# Designing a minibinder against an Aquimarina methyltransferase domain

The binder covered a mixed surface on a methyltransferase domain-containing protein from Aquimarina: aromatic side chains on short helices, bordered by lysines, an arginine and an acidic stretch.

Target sequence: MTCSLCKSANTHLFYSSKKRSYSQCETCGVIFLHPEFYLNTTAEKERYDKHSDDIEDEGYQNFVTPLINAVVKNYSVKSHGLDYGCGKTAIVQYLLQKKGYQVAGFDPIYAPSTEVFSNTYDFITCCEVAEHFYFPLQEFKRLHQLLLPGGTLLLKTYLYDHTINFSNWWYKNDPTHVIFYTHESLTFIKEHIGFNTLQIFDDYTLFKV

Starting binder, 74 residues: MKEFELSKDAYEKFKTEEEFEKYLKEIFEEAEKAVENGIKVDFVEFTLKYGGKGYMVYLWQDDDDDLKMHVRKI

The two are predicted to dock like this:
Amino acid sequence: MTCSLCKSANTHLFYSSKKRSYSQCETCGVIFLHPEFYLNTTAEKERYDKHSDDIEDEGYQNFVTPLINAVVKNYSVKSHGLDYGCGKTAIVQYLLQKKGYQVAGFDPIYAPSTEVFSNTYDFITCCEVAEHFYFPLQEFKRLHQLLLPGGTLLLKTYLYDHTINFSNWWYKNDPTHVIFYTHESLTFIKEHIGFNTLQIFDDYTLFKV
Amino acid sequence: MKEFELSKDAYEKFKTEEEFEKYLKEIFEEAEKAVENGIKVDFVEFTLKYGGKGYMVYLWQDDDDDLKMHVRKI
């Protein structure tokens, strides 16, 4: 089984059930869903369409607040941002715009305009998106190329580590989650893509060009 | 296939943690009845509010088709 991140064949079966099978890469440390279990495009969109449309939902606003605060801490309102994988409600884009930032949104389903890729940005937010990447190296390469020198990628995704019982981990039960990152795999991304800085916080990960 | 939908609305006026926990139990029991009636619970998520804080709730059937719930503060 070939790793979906680094393409190494040095992988082992990590977890298997009657529903899905997952392998772990020994080279880069990711856990990935076997491709035979990927949802087709129609089924994937149907699951995304079930997400809440209520942009004023204070619960979900609180969930993304650490990422909003990271932007505010590192960038003035003169900076330009991209919300990559902004979803149906574009809540991160909305909250940053409410704070006076100029932030574009991109989502392959809900905001598919590729005009955003003709620009470069001081920061990019990628909130609850990277676990859906079928081709994560291509995605991280694109994100790196869209950033200005000294620019920042702010990534929010749940990381796997050995303290988590994968069989009981709620996060794997979303059928659209095809890859689970680790500290090791984030380090691999930093080095392979060529980010200068990687910082892993409790609530988000920061890559800097 | 018919999917589970919560029949109760989120309610921010819980006075105690015991009342909040009782509400979570009622949601789980409602989902259990739905499963017994052939309704699938295939990773359902929703938010609740209590004490000015948000909570994310997840419901799913595990690999043995047993109903599970996970609640986290957000």

In the starting complex, binder Phe43, Tyr58, Trp60, His70 and Arg72 surrounded target Trp170. Binder Ile74 lay against target Phe63, while binder Asp63 and Asp65 reached the target segment from Tyr15 to Lys19.

All structures and binding effects here were computed rather than measured, and could be mistaken. Each variant was compared with the baseline, the best design up to that point.

## Phe43→His, Gln61→His and Asp65→Glu

The binder's loop residue Phe43 packed against target Trp170, Asn173 and Asp174, with a backbone hydrogen bond to Arg47. On the binder's strands, Gln61 made a backbone hydrogen bond with target Lys19, and Asp65 formed a salt bridge with target Lys18.

Against the baseline, this variant's predicted binding was inferior, and it was dropped. It could not be placed reliably on the target, and no single replacement could be blamed.

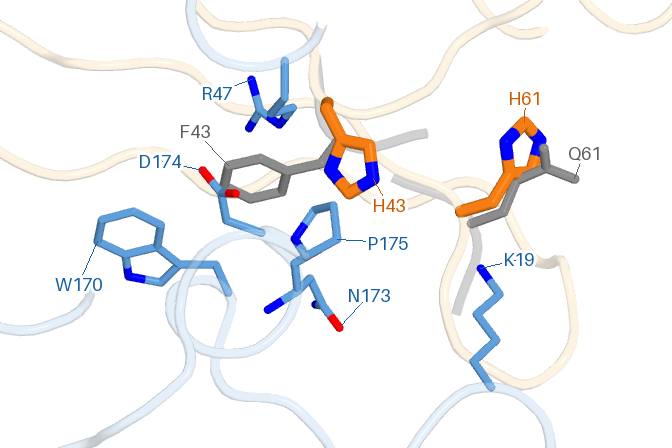
Phe43→His and Gln61→His near target Lys19, Arg47, Trp170 and Asn173, with old side chains gray, new ones orange and target residues blue. Only one of the repeated predictions is pictured each time, with dashes for its possible hydrogen bonds; the text follows the consensus of the predictions, so the two can differ.

## Asp63→Thr

Binder Asp63, in a loop, hydrogen-bonded to target Tyr15 and Ser17 and made a backbone hydrogen bond with Lys18.

The replacement yielded a binder expected to grip less firmly, so aspartate stayed. No dependable binding arrangement emerged. Threonine's lone hydroxyl was probably a poor substitute for a carboxylate that can accept several hydrogen bonds.

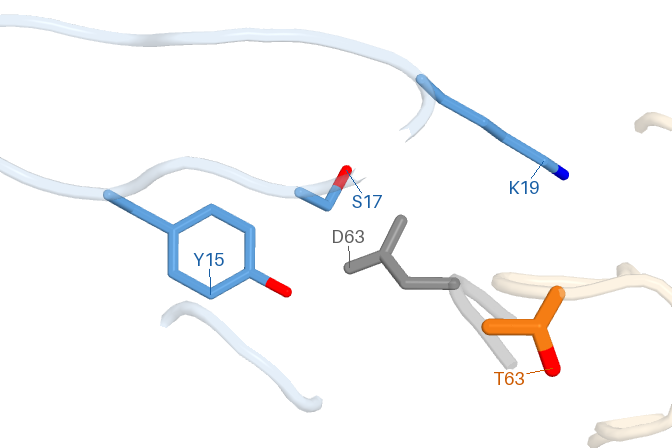
Asp63→Thr beside target Tyr15, Ser17 and Lys19.

## Glu12→Lys and Asp42→Thr

Binder Glu12, on the first strand, had no lasting target contact. Binder Asp42, in a loop, held target Arg47 through a salt bridge and a backbone hydrogen bond.

Following these replacements, the binder was predicted to bind more strongly, and both were kept. Lys12 made no lasting contact either, while Thr42 packed against target Arg47 and Pro175. Binder Tyr11 now met target Glu58 and Gly59, binder Lys13 paired with Glu58, and binder Ile74 left Gly59. Threonine's methyl group may have suited the proline, or the charge reversal may have favored the nearby acidic stretch; the two effects were not separated.

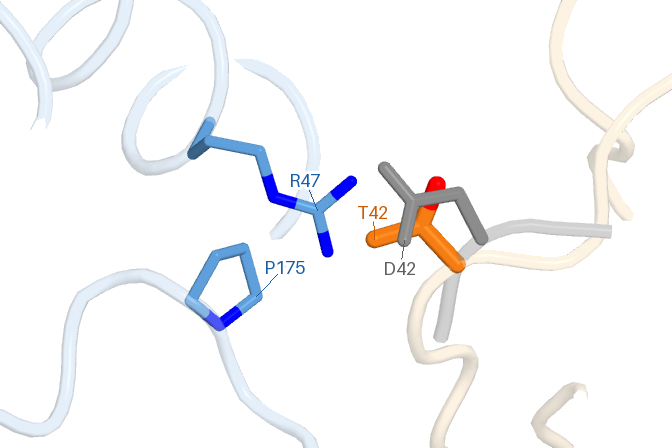
Asp42→Thr beside target Arg47 and Pro175.

## Thr47→Ser

On the second strand, binder Thr47 hydrogen-bonded to target Asp57 and rested on Gly59.

The replacement left the modelled hold tighter, and the variant became the baseline. Serine preserved both contacts, while binder Met56 lost its packing on target Phe63. These contacts did not explain the gain, although a smaller side chain may fit more easily against a glycine.

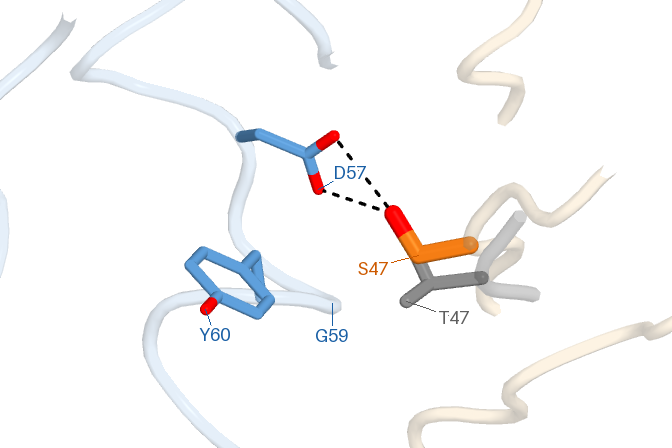
Thr47→Ser beside target Asp57, Gly59 and Tyr60.

## Ile74→Val

Ile74, the binder's last residue, packed on target Phe63 from the fourth strand.

The binder bearing valine was predicted to engage the target far more tightly, and it was carried forward. Val74 packed on both Asn62 and Phe63 of the target. Binder Ser47 gained a hydrogen bond to the backbone of target Tyr60, and binder Lys13 packed on target Glu58, although binder Glu45 came near the like charge of target Asp174. Removing one carbon plausibly let the sheet settle closer to the target helix.

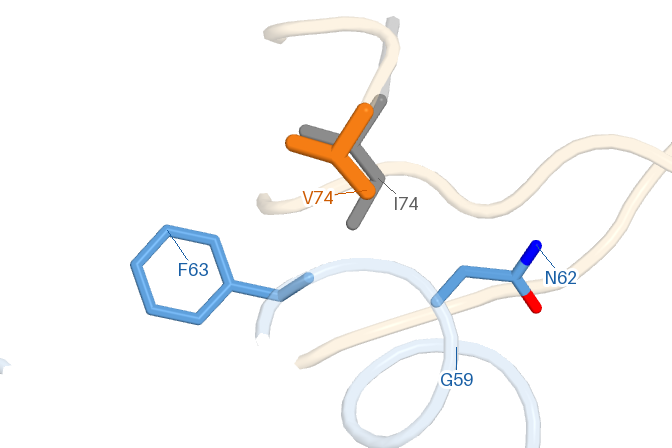
Ile74→Val beside target Gly59, Asn62 and Phe63.

## Glu45→Gln

Binder Glu45, on the second strand, sat near target Asp174, placing two negative charges close together.

Computed affinity roughly matched the baseline, which was retained. Gln45 only grazed target His51, and binder Ser47 lost its bond to the backbone of target Tyr60. Any relief from repulsion may have been small or offset by that loss.

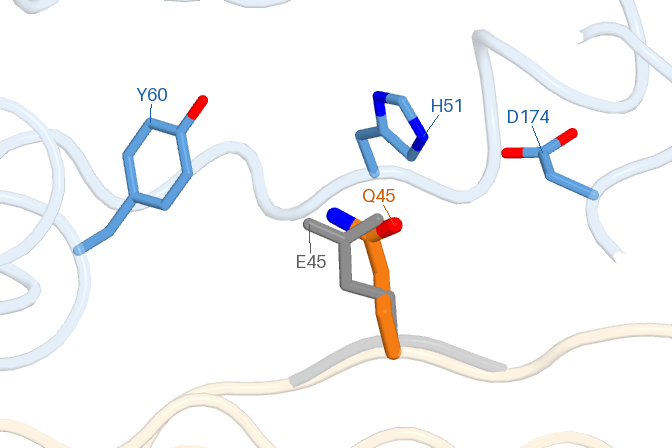
Glu45→Gln near target His51, Tyr60 and Asp174.

## Glu3→Pro, Glu5→Ser and Phe43→Ser

Binder Glu3 and Glu5, in the opening loop, formed salt bridges with target Arg47 and Lys50, respectively. Binder Phe43 still lay against target Trp170, Asn173 and Asp174.

Predicted binding proved far inferior to the baseline's, and the variant was discarded. Its position on the target was uncertain. Two charge pairs and an aromatic ring had gone together, and any of those losses could have contributed.

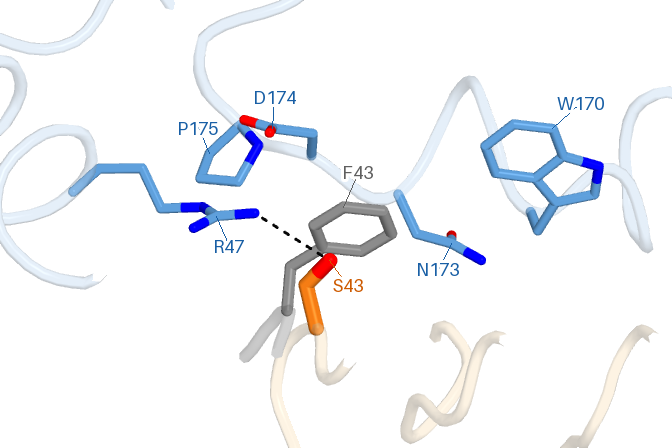
Phe43→Ser near target Arg47, Trp170, Asn173 and Asp174.

## Tyr11→Asn and Tyr58→Thr

Binder Tyr11, in a loop, packed on target Asp57 and Glu58. Binder Tyr58, on the third strand, packed on target Trp170.

The pair yielded a binder expected to grip about as firmly, and neither replacement was adopted. Asn11 merely brushed the acidic stretch, while Thr58 still reached Trp170. Binder Lys8 and Ala10 picked up contacts with target Asp57, whereas binder Glu5 lost its salt bridge to target Lys50. Gains and losses may have balanced.

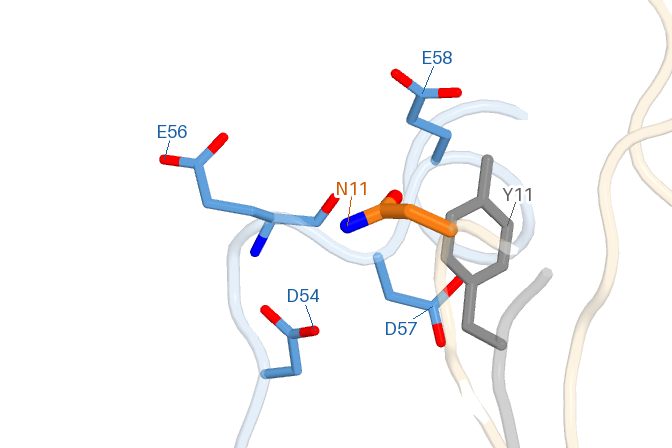
Tyr11→Asn near target Asp54, Glu56, Asp57 and Glu58, with the old binder overlaid on the new pose.

## Lys49→Asn

From the second strand, binder Lys49 packed against target Glu58 and formed a salt bridge with it.

After the replacement, modelled binding was weaker, so lysine remained. Asn49 made only glancing contact with target Glu58 and Asn62. The short polar side chain probably could not replace the packing supplied by lysine's hydrocarbon stem, and it also lacked the charge.

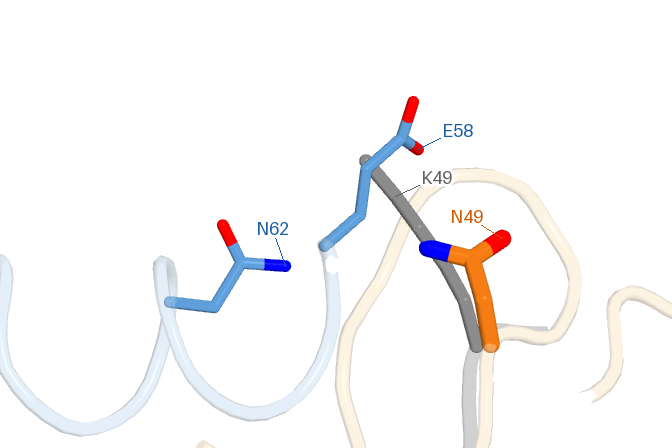
Lys49→Asn beside target Glu58 and Asn62.

## Phe43→Glu

Here binder Phe43, with its ring against target Trp170, Asn173 and Asp174, was replaced alone.

This left the predicted hold far looser, with no reliable placement, and phenylalanine was retained. Glutamate removed the aromatic surface and would have brought a negative charge near Asp174. The histidine and serine variants had also lacked a reliable placement, consistent with a need for a large nonpolar ring.

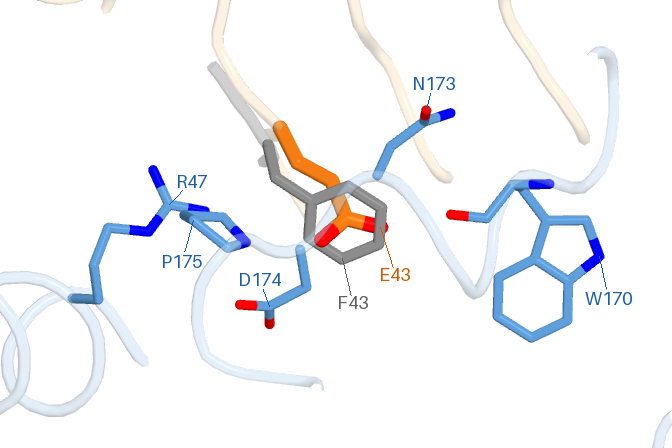
Phe43→Glu near target Arg47, Trp170, Asn173 and Asp174.

## Asp9→Ser, Lys53→Asn and Trp60→Tyr

Neither binder Asp9, in a loop, nor binder Lys53, on the third strand, touched the target consistently. Binder Trp60, further along that strand, packed on target Trp170 and Asn173.

The binder bearing all three was computed to engage more tightly and became the baseline. Its Tyr60 kept both packing partners, Ser9 stayed clear, and Asn53 lightly touched target Asn62. Binder Lys13 stopped packing on target Glu58. A smaller ring apparently sufficed beside Trp170, but the contacts did not reveal the source of the gain.

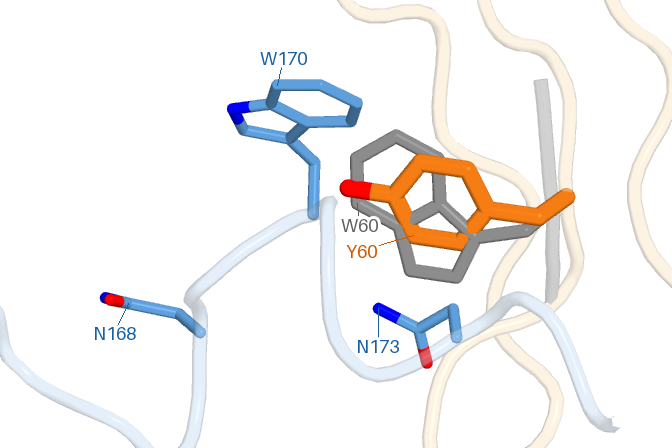
Trp60→Tyr on the binder beside target Asn168, Trp170 and Asn173.

## Tyr58→Met, Asp63→Thr and Asp64→Glu

Binder Tyr58 packed on target Trp170. Binder Asp63 hydrogen-bonded to target Tyr15 and Ser17 and by now formed a salt bridge with Lys172. Its loop neighbor Asp64 scarcely reached target Lys18.

Predicted affinity fell far below the baseline, and the variant was set aside. Met58 still packed on Trp170, and Glu64 skimmed target Tyr15, Ser17 and Lys18. Thr63 kept the Tyr15 bond and gained a backbone hydrogen bond with target Asn173, but lost the Ser17 bond and the salt bridge. Asp63→Thr was the likeliest cause, having weakened predicted binding alone, though the others may have contributed.

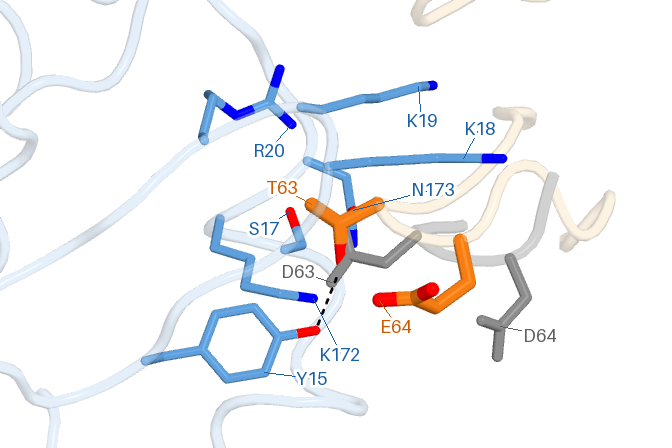
Asp63→Thr and Asp64→Glu near target Tyr15, Ser17, Lys18, Lys172 and Asn173.

## Tyr11→Leu

Binder Tyr11 still rested on target Asp57 and Glu58.

The leucine variant's modelled binding was essentially indistinguishable from the baseline's, so tyrosine stayed. Leu11 made no persistent contact, while binder Lys49 gained packing on target Asn62. Together with the asparagine variant, this suggested that the ring contributed little.

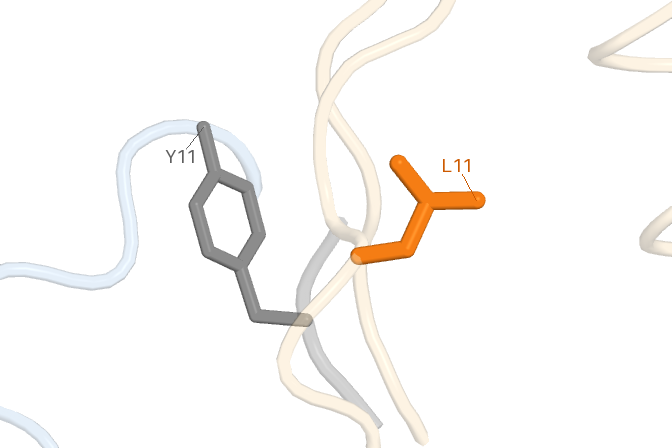
Tyr11→Leu, with the old binder overlaid on the new pose and no target residue near enough to draw.

## Asp64→Asn

Binder Asp64 lay at the fringe of the interface, just touching target Lys18.

The replacement yielded a binder predicted to grip about as firmly, and it was not kept. Asn64 made the same faint contact, so the charge here probably mattered little.

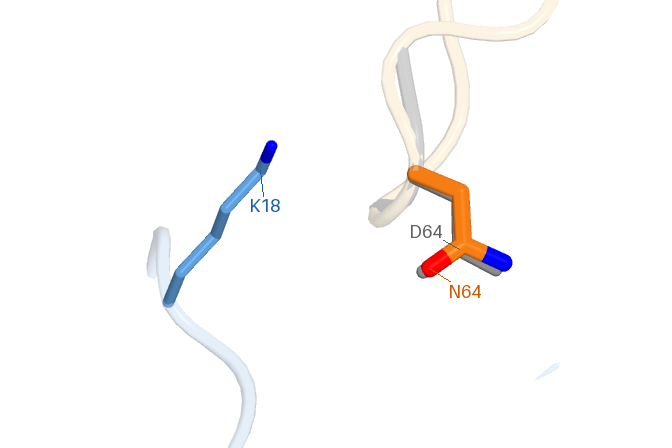
Asp64→Asn beside target Lys18.

## Lys49→Leu and Tyr60→Phe

Binder Lys49 now packed on target Glu58 and hydrogen-bonded to Asn62. Binder Tyr60 packed on target Trp170 and Asn173.

With both replacements, the binder was expected to bind about as strongly as before, and the baseline stood. Leu49 lost the hydrogen bond but kept the Glu58 packing, while Phe60 retained both partners. Unless opposing effects cancelled, the hydroxyl at position 60 was dispensable, and packing mattered more than charge at position 49, as the earlier asparagine result also suggested.

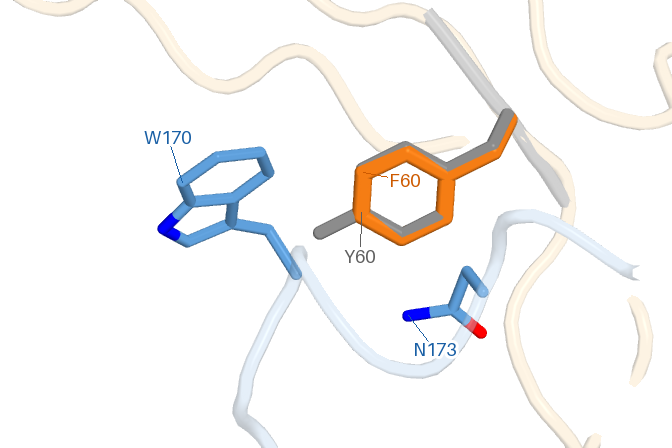
Tyr60→Phe on the binder beside target Trp170 and Asn173.

## What this target wants from a binder

The best design carried Asp9→Ser, Glu12→Lys, Asp42→Thr, Thr47→Ser, Lys53→Asn, Trp60→Tyr and Ile74→Val. It was predicted to bind far better than the starting binder, through a confidently modelled interface.

Final binder: MKEFELSKSAYKKFKTEEEFEKYLKEIFEEAEKAVENGIKVTFVEFSLKYGGNGYMVYLYQDDDDDLKMHVRKV

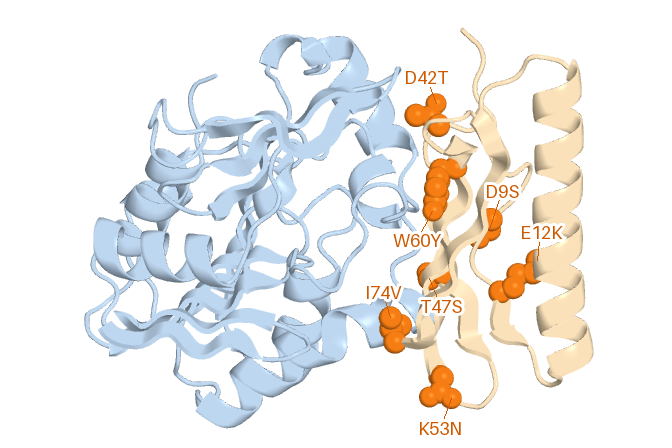
The final complex, with the target pale blue, the binder pale orange and side chains that differ from the start as orange spheres.

The predictions favored nonpolar packing around target Trp170, above all from binder Phe43, with tyrosine or phenylalanine at binder position 60. Binder His70 and Arg72 also contacted Trp170 but were never varied. Against the target helix from Gly59 to Phe63, they favored compact side chains: serine at binder position 47 and especially valine at 74.

They also favored aspartate at binder position 63, facing target Tyr15, Ser17 and Lys172, and a side chain at 49 able to pack on target Glu58. Binder positions 11, 45 and 64 tolerated the neutral alternatives tried alone. The replacements to avoid, by these predictions, were polar or acidic residues at binder position 43, threonine at 63 and asparagine at 49.